# Designing a minibinder against a putative chloramphenicol O-acetyltransferase

The target is a putative chloramphenicol O-acetyltransferase from Gammaproteobacteria.

Target sequence: MTASAKTVDKTTWGRTPHFEHFSQRDYPYVGFCADVELTNSFYYAKAHSISIFNLVSYAVLAAANEIREFRLRIHGEEVVEYESLRFGFIAMTKEPPLFSFGEVEHGKSFSQFAEYLEAEKARISEKVTLEGGPDKDDVIYTSCLPWLRFTSFVHPVNLNIPSSIPLISWGKIIDKDGYVDMPVSVQTNHALMDGWHISLYYKRLQELLAEPEKLVSEMG

Starting binder sequence: SGATASELRELYRVGYLILKAGGDYLPNPEENAKTMFKVISDYREDKLNSDDVRKMFKIVDKNPYFQDVLDSVSPKERSLWENLLKASKEQLKQ

The two are predicted to dock like this:
């Protein structure tokens, strides 16, 4: 189920001047890459036989859902706000390195999200599937590069049809003397948010991953 | 709760170091890791389980380097682990 959207009133929205300023850019995107520590989540996942991919995916989506600017989308000259976001991801098919695109609902709990994610992974792994779900942009697009501890990441975009969907990727999970971190890349449309909002995203993601028991503790 | 999120981070790290130091003296490394981290996770949630605690103490008893690890970490990290062990011993009395 896709979420309903509400039009943002640009006469009362504080970022209207910034929106108008940055919407005129030929390349309106801004991207950051920074390390995120996930020690507690990494060992919690081992302790409870939980997929670290599923746990990180849920945290990535949860952090985006908590920040208004990550839920904003540009529709022509209007800005809309979704109540919740779906999770877009990539997965390998049975013929690696060929991959497919998948999308899942947030769900009501980690358990439900994980169930949706596993079912979608199974569906898209049978053969290459590059066509997305519903024709709505209430989604974040993500990827996981488990082989690479990247230090920067340039996400592909269509400059002819600008997008306001956040692009979020994480890389190789690395043990540093028992502490565990990974690189996380976030690329967004600068017309909708600034480095401050992206910094808040990193902080919130870090906080969620520090308390995995709260992430998974819900009625499913 | 037995530990804050910040304290849990250090408990997990020291648990990792204990398992690493044990090496070949600790058969079944995947099972031992699950047991160790489960006890730490349960301690955080105030849900210690006597069976898992007994398994953890067997891992510790088989590890000839356990004390060396505790002696090598910071006083704060050592104290956190000693509190975990104390709570674990109290759990076995129930």
């Amino acid at each position: 189920m896709t979420a309903s959207a509400k039009t943002v009133d640009k006469t009362t929205w504080g970022r209207t001047p910034h929106f108008e300023h940055f919407s005129q850019r030929d390349y309106p995107y801004v991207g950051f890459c920074a390390d995120v520590e996930l020690t507690n989540s990494f060992y919690y996942a081992k302790a409870h036989s939980i997929s670290i991919f599923n746990l990180v995916s849920y945290a990535v989506l949860a952090a985006a859902n908590e920040i208004r600017e990550f839920r904003l989308r540009i529709h022509g000259e209007e800005v809309v706000e979704y109540e919740s976001l779906r999770f877009g991801f990539i997965a390998m098919t049975k013929e690696p390195p060929l991959f497919s695109f998948g999308e899942v609902e947030h769900g009501k709990s980690f358990s439900q999200f994980a169930e949706y994610l596993e079912a979608e992974k199974a569906r898209i792994s049978e053969k290459v599937t590059l066509e997305g779900g519903p024709d709505k942009d209430d989604v974040i697009y993500t990827s996981c590069l488990p082989w690479l501890r990247f230090t920067s990441f340039v996400h592909p975009v269509n400059l002819n049809i600008p997008s306001s969907i956040p692009l979020i990727s994480w890389g190789k999970i690395i043990d540093k003397d028992g502490y565990v971190d990974m690189p996380v890349s976030v690329q967004t449309n600068h017309a909708l948010m600034d480095g401050w909002h992206i910094s808040l995203y990193y902080k919130r993601l870090q906080e969620l991953l520090a308390e995995p028991e709260k992430l998974v503790s819900e009625m499913g | 709760s037995g530990a804050t999120a910040s304290e849990l981070r250090e408990l997990y790290r020291v648990g990792y170091l204990i398992l690493k130091a044990g090496g070949d003296y600790l058969p079944n490394p995947e099972e031992n890791a699950k047991t160790m981290f489960k006890v730490i996770s349960d301690y955080r949630e105030d849900k210690l389980n006597s069976d898992d605690v007994r398994k953890m103490f067997k891992i510790v008893d088989k590890n000839p380097y356990f004390q060396d690890v505790l002696d090598s970490v910071s006083p704060k990290e050592r104290s956190l682990w000693e509190n975990l062990l104390k709570a674990s011993k109290e759990q076995l009395k129930q």

All structures and binding effects described here are computed, not measured.

## Helix 1 and the surrounding helices

What follows when Y12F removes a hydroxyl from binder helix 1? The modelled interaction gets much weaker. Binder Y12 lies against target N40 and Y43, whereas the variant has no reliable predicted placement. The hydroxyl may suit this partly polar surface, but it has no identified hydrogen bond, so the contacts do not explain the size of the loss. The starting design remains the parent sequence, the best so far and the basis of the next variant.

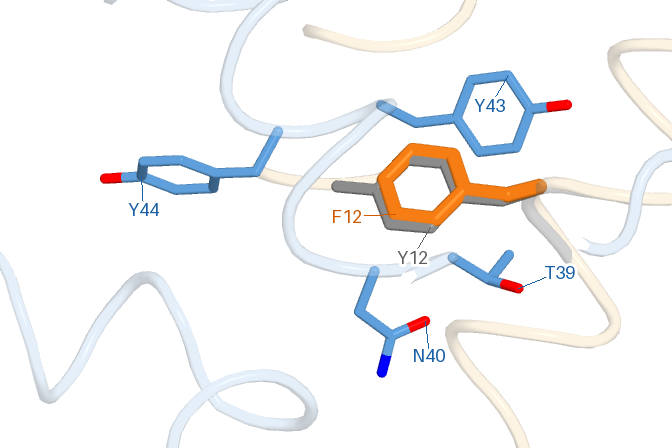
Y12F is overlaid on the parent pose, with the old side chain gray, the new one orange, and target T39, N40, Y43 and Y44 blue. The close-ups each come from a single predicted structure, whose polar contacts are dashed; the text goes by what most predictions agree on, which may be fewer bonds.

How does the binder fare with R9M in helix 1, R44M in helix 2 and E77R in helix 5? Its modelled interaction becomes far weaker, and the variant, which cannot be placed with confidence, is dropped. In the parent sequence, R9 forms a salt bridge with target E37, R44 pairs with target E211 and E213, and E77 only grazes target Y179. Methionine cannot form salt bridges, a plausible cause, although the three substitutions cannot be judged separately.

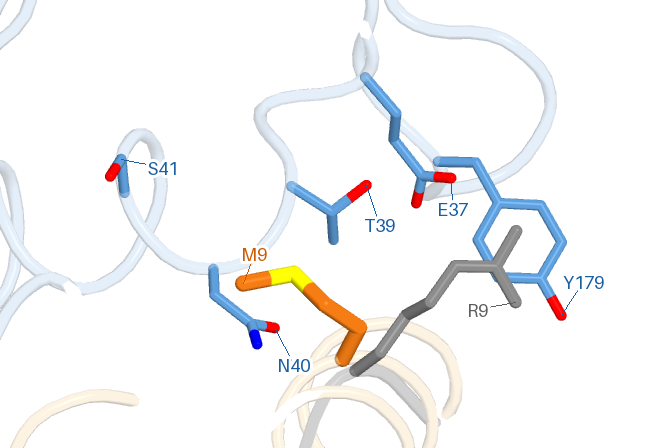
R9M is superimposed on the parent pose beside target E37, T39, N40, S41 and Y179.

What if helix 1 takes L8Q, R9W and R13W together? The result is a much weaker modelled interaction with no dependable pose, so the parent sequence stands. Binder L8 normally rests on target N40, while binder R13 hydrogen-bonds to the backbone of target D177 and lies along G178 and Y179. Rigid, neutral tryptophans may fit poorly where flexible arginines reach polar partners, and W9 could not keep the salt bridge to target E37. L8Q may also contribute.

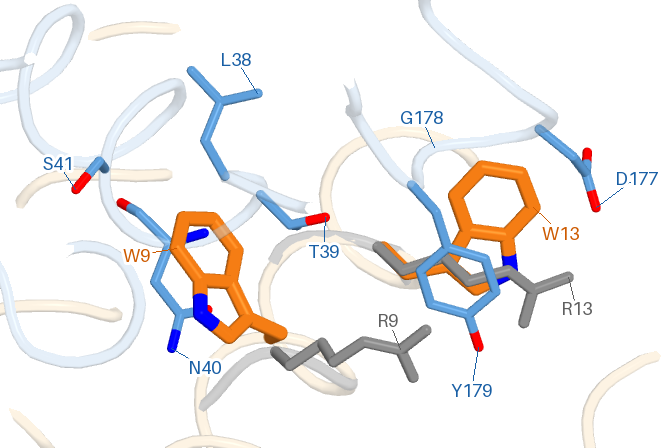
R9W and R13W are laid onto the parent pose among target L38, T39, N40, S41, D177, G178 and Y179.

Does K58S, in binder helix 3, make a difference? It makes the modelled interaction far weaker and leaves the pose uncertain, so it is not kept. K58 has no consistent contact with the target, and the interface offers no explanation. Serine favors helices less than lysine does, so an effect on the binder's own fold is one possibility.

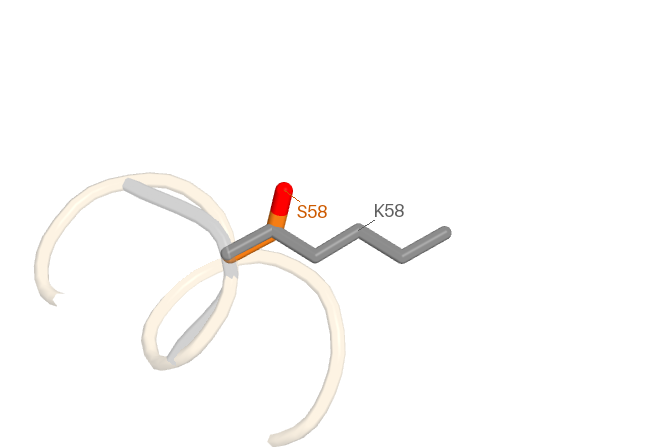
K58S is overlaid on the parent pose, with no target residue near enough to draw.

What comes of the aromatic substitutions L8F in helix 1 and F37W and R44Y in helix 2? The modelled interaction weakens greatly, no convincing pose emerges, and none is adopted. In the parent sequence, L8 meets target N40 and F37 sits against target Y43, K46 and A47. Larger side chains might crowd these sites, and tyrosine lacks the charge that R44 offers target E211 and E213. Any of these could be responsible.

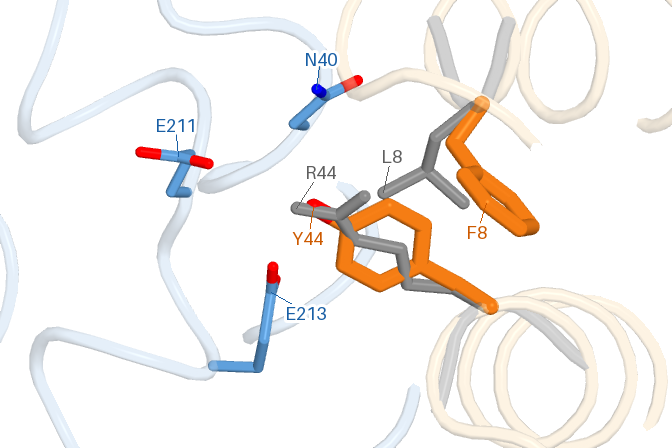
R44Y and L8F are superimposed on the parent pose near target N40, E211 and E213.

## Around target H48 and Y179

What is the effect of S41A in binder helix 2? The modelled interaction gets weaker, and serine stays. Binder S41 hydrogen-bonds to target H48, while alanine leans on target Y44 instead. Binder K38 also loses its contact with target H48, and binder Y16 its hydrogen bond to target D175. A small nonpolar contact apparently does not replace a polar one that may help position the helix.

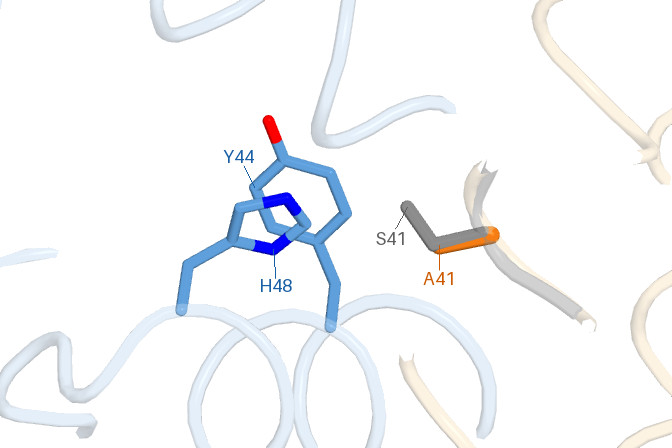
S41A is shown with target Y44 and H48.

How do E10D in helix 1, N49D in a binder loop and E77Q in helix 5 work together? The modelled interaction gets stronger, and all three enter the parent sequence. The shorter D10 keeps the hydrogen bond to target Y179 but no longer packs against it. Q77 hydrogen-bonds to the same tyrosine, which E77 hardly reaches, while position 49 has no steady partner before or after.

Elsewhere, binder A5 gains contact with target A210, and binder R44 is no longer close to the like-charged target K214. Against that, binder E45 brings its charge near target E213, and binder Y16 loses its hydrogen bond to target D175. The new bond to Y179 is a reasonable explanation for the gain, but no substitution is tested alone.

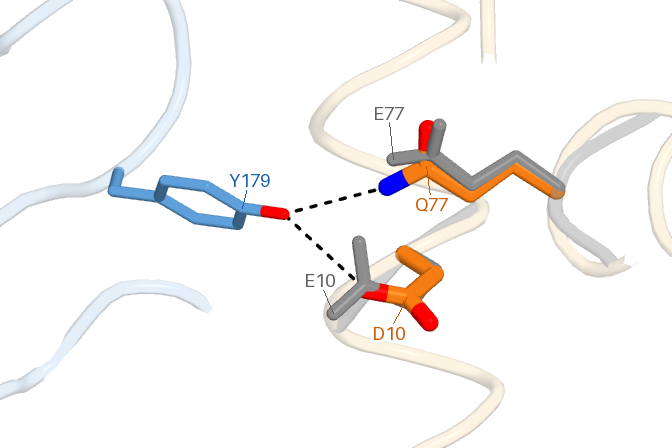
E10D and E77Q are shown with target Y179.

What happens with L8Y and Y16L in helix 1 plus D42L in helix 2? This variant has a far weaker modelled interaction and no trustworthy pose, and it is set aside. Binder Y16 spreads across target Y43, D175, D177 and G178, a surface that leucine may be too small and nonpolar to suit. However, L8Y adds bulk beside target N40, and D42L removes a charge that skims target H48, so the cause is unresolved.

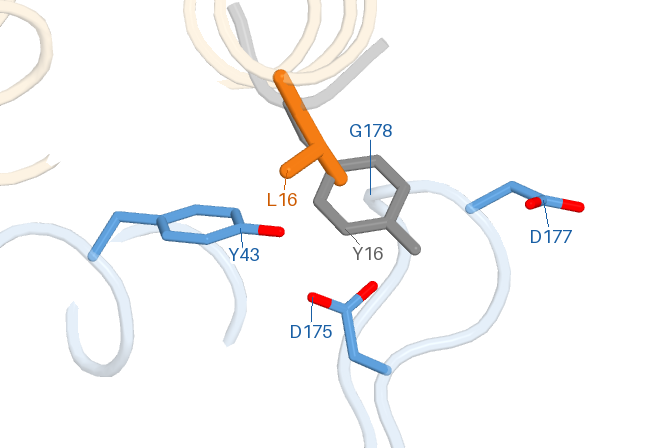
Y16L is shown with target Y43, D175, D177 and G178.

## Target K46 and the binder surface beyond it

What does a negative charge do in binder helix 2, through A33E? It strengthens the modelled interaction and is carried forward. A33 has no lasting contact with the target, but glutamate reaches target K46 and forms a salt bridge. Since this is the only substitution, the gain belongs to it, most likely through the new charge pair.

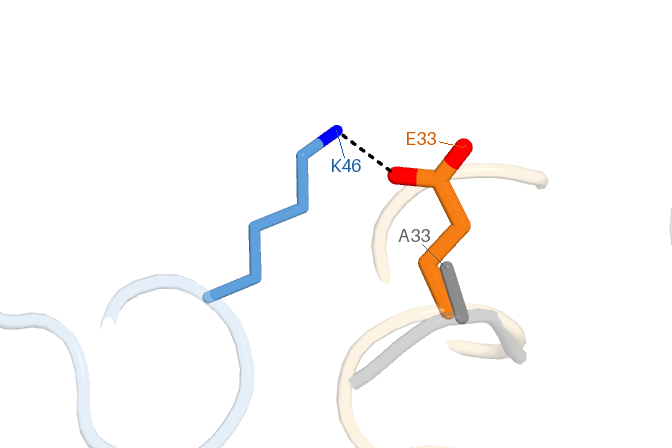
A33E is shown with target K46.

How does the design respond to Y65K in binder helix 4? The modelled interaction grows stronger, and K65 joins the parent sequence. Neither tyrosine nor lysine touches the target consistently here, so contacts do not account for the gain. An indirect effect on the binder's fold or overall charge is conceivable.

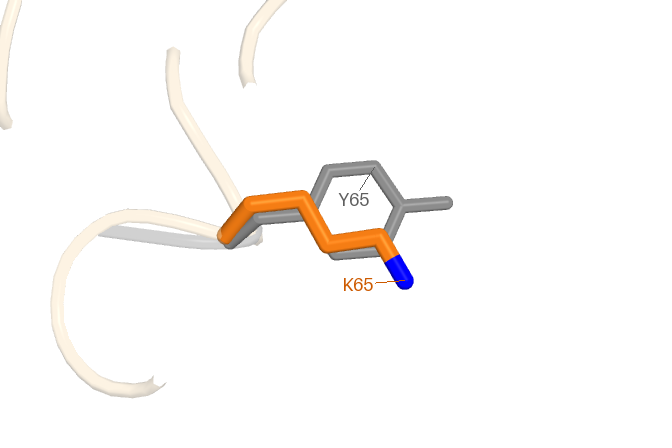
Y65K is shown, with no target residue close enough to include.

Suppose the binder takes R13K in helix 1 with E33D and E45D in helix 2: what results when every charge is preserved? The modelled interaction gets weaker, and the variant is discarded. K13 still lies against target G178 and Y179, but lacks both the backbone hydrogen bond and the salt bridge that R13 now makes with target D177. D33 keeps the salt bridge to target K46. D45 only brushes target E213, where E45 packs, and binder K38 loses contact with target H48. Reach and hydrogen-bonding geometry seem to matter alongside charge, though each substitution's share is unknown.

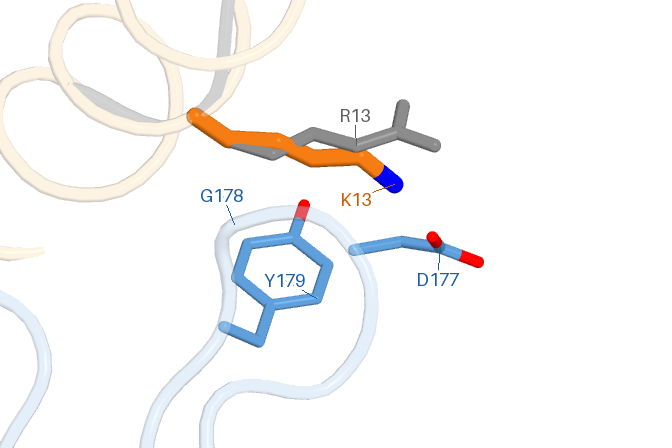
R13K is shown with target D177, G178 and Y179.

What about a hydrophobic side chain in helix 2, through E33I? The modelled interaction becomes much weaker, so glutamate is retained. Isoleucine touches target K46 but cannot pair with its charge. In helix 1, binder R9 stops packing against target E37 and Y179, and binder D10 loses its hydrogen bond to Y179, although binder K20 gains a salt bridge to target D177. Taken with A33E, this suggests that K46 is better served by a carboxylate than by nonpolar contact, and the distant losses may deepen the effect.

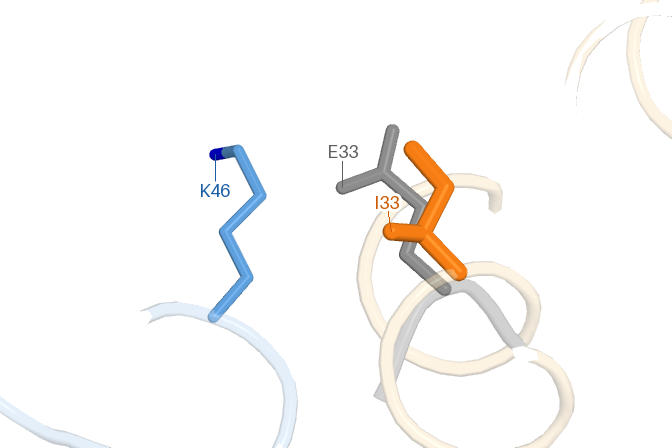
E33I is shown with target K46.

## Along helix 2 and outside the contact face

What is the combined effect of R13N in helix 1 and F37I and K38Q in helix 2? The modelled interaction is far weaker, with no well-defined pose, and the parent sequence is unchanged. Asparagine lacks the length and charge that R13 brings to target D177. Isoleucine removes the ring that covers target Y43, K46 and A47, and glutamine replaces a lysine lying along target A47 and H48. Both helices may lose their fit, but the individual effects are not separated.

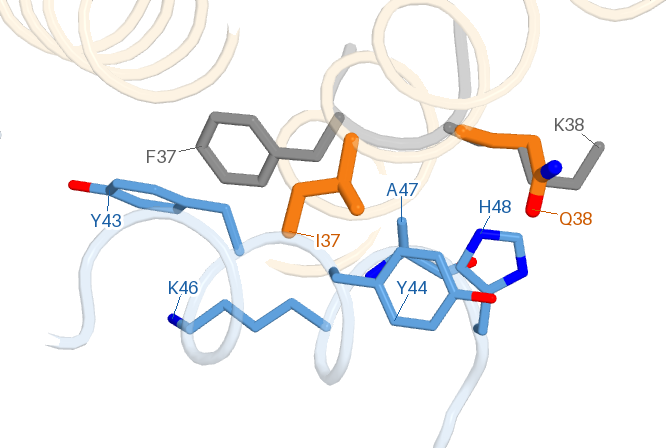
F37I and K38Q are overlaid on the parent pose with target Y43, Y44, K46, A47 and H48.

What does R44V do on its own in helix 2? It weakens the modelled interaction sharply, and arginine stays. Binder R44 packs against target E213 and forms a salt bridge with it, despite again lying near target K214. Valine makes no stable contact. Binder R9 also loses its packing on target E37 and Y179, and binder D10 its bond to Y179. New contacts from binder K20 to target D177 and binder S41 to target Y44 do not compensate. A long, positive side chain appears important here, consistent with the variants containing R44M and R44Y.

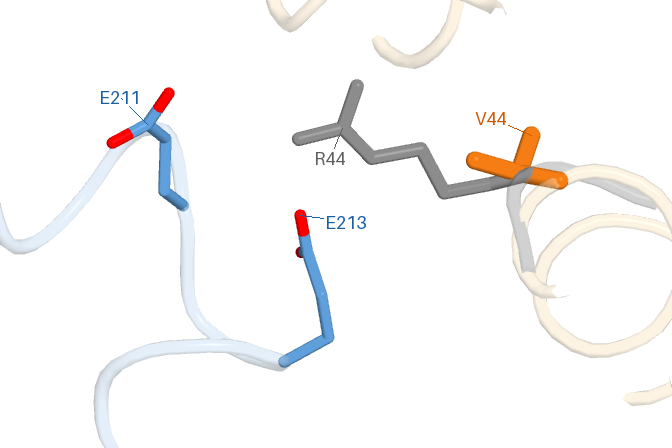
R44V is shown with target E211 and E213.

How much does D68S in binder helix 4 matter? The modelled interaction stays about the same, and the substitution is not taken up. Neither side chain has a regular partner on the target. That fits the outcome, although K58S and Y65K show that a lack of contact does not guarantee a neutral result.

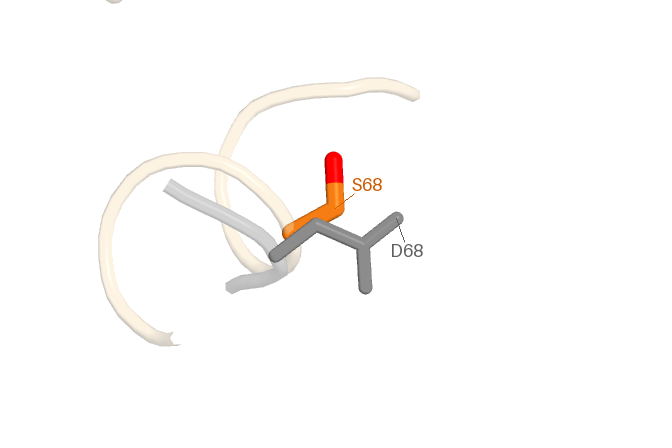
D68S is shown, with no target residue within drawing range.

## The interface as a whole

The best design carries E10D, A33E, N49D, Y65K and E77Q. Its modelled interaction is far stronger than that of the starting design, and its interface is predicted with confidence.

Final binder sequence: SGATASELRDLYRVGYLILKAGGDYLPNPEENEKTMFKVISDYREDKLDSDDVRKMFKIVDKNPKFQDVLDSVSPKQRSLWENLLKASKEQLKQ

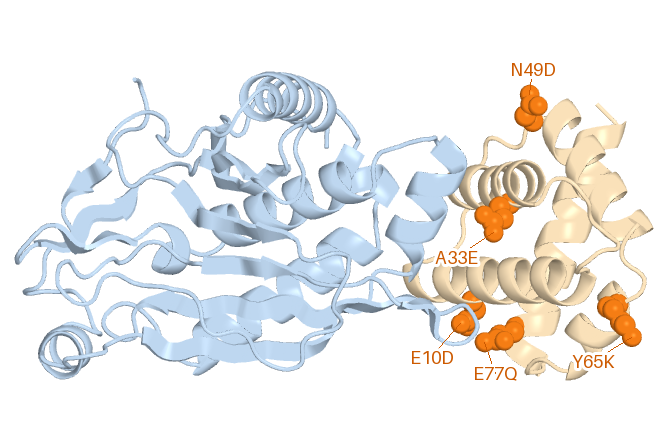
The final complex has the target in pale blue and the binder in pale orange, with side chains that differ from the start as orange spheres.

On binder helix 1, the predictions favor arginines at positions 9 and 13, facing target E37 and D177, and tyrosines at 12 and 16, covering target N40, Y43 and the D175 to G178 region. L8 adds packing against target N40, and binder D10 and Q77 supply hydrogen bonds to target Y179. Of these, only Y12 is tested alone, so the other preferences are less certain.

On helix 2, they favor glutamate at 33 for target K46, a small hydrogen-bonding serine at 41 for target H48, and arginine at 44 for target E213, each supported by a single substitution. Combined variants also point to keeping F37 against target Y43, K46 and A47.

The predictions argue against trading salt bridges for nonpolar side chains, removing the hydroxyls of binder Y12 or S41, and enlarging or shortening several interface residues at once. Away from the contact face, they favor lysine at binder positions 58 and 65, for reasons the contacts do not reveal.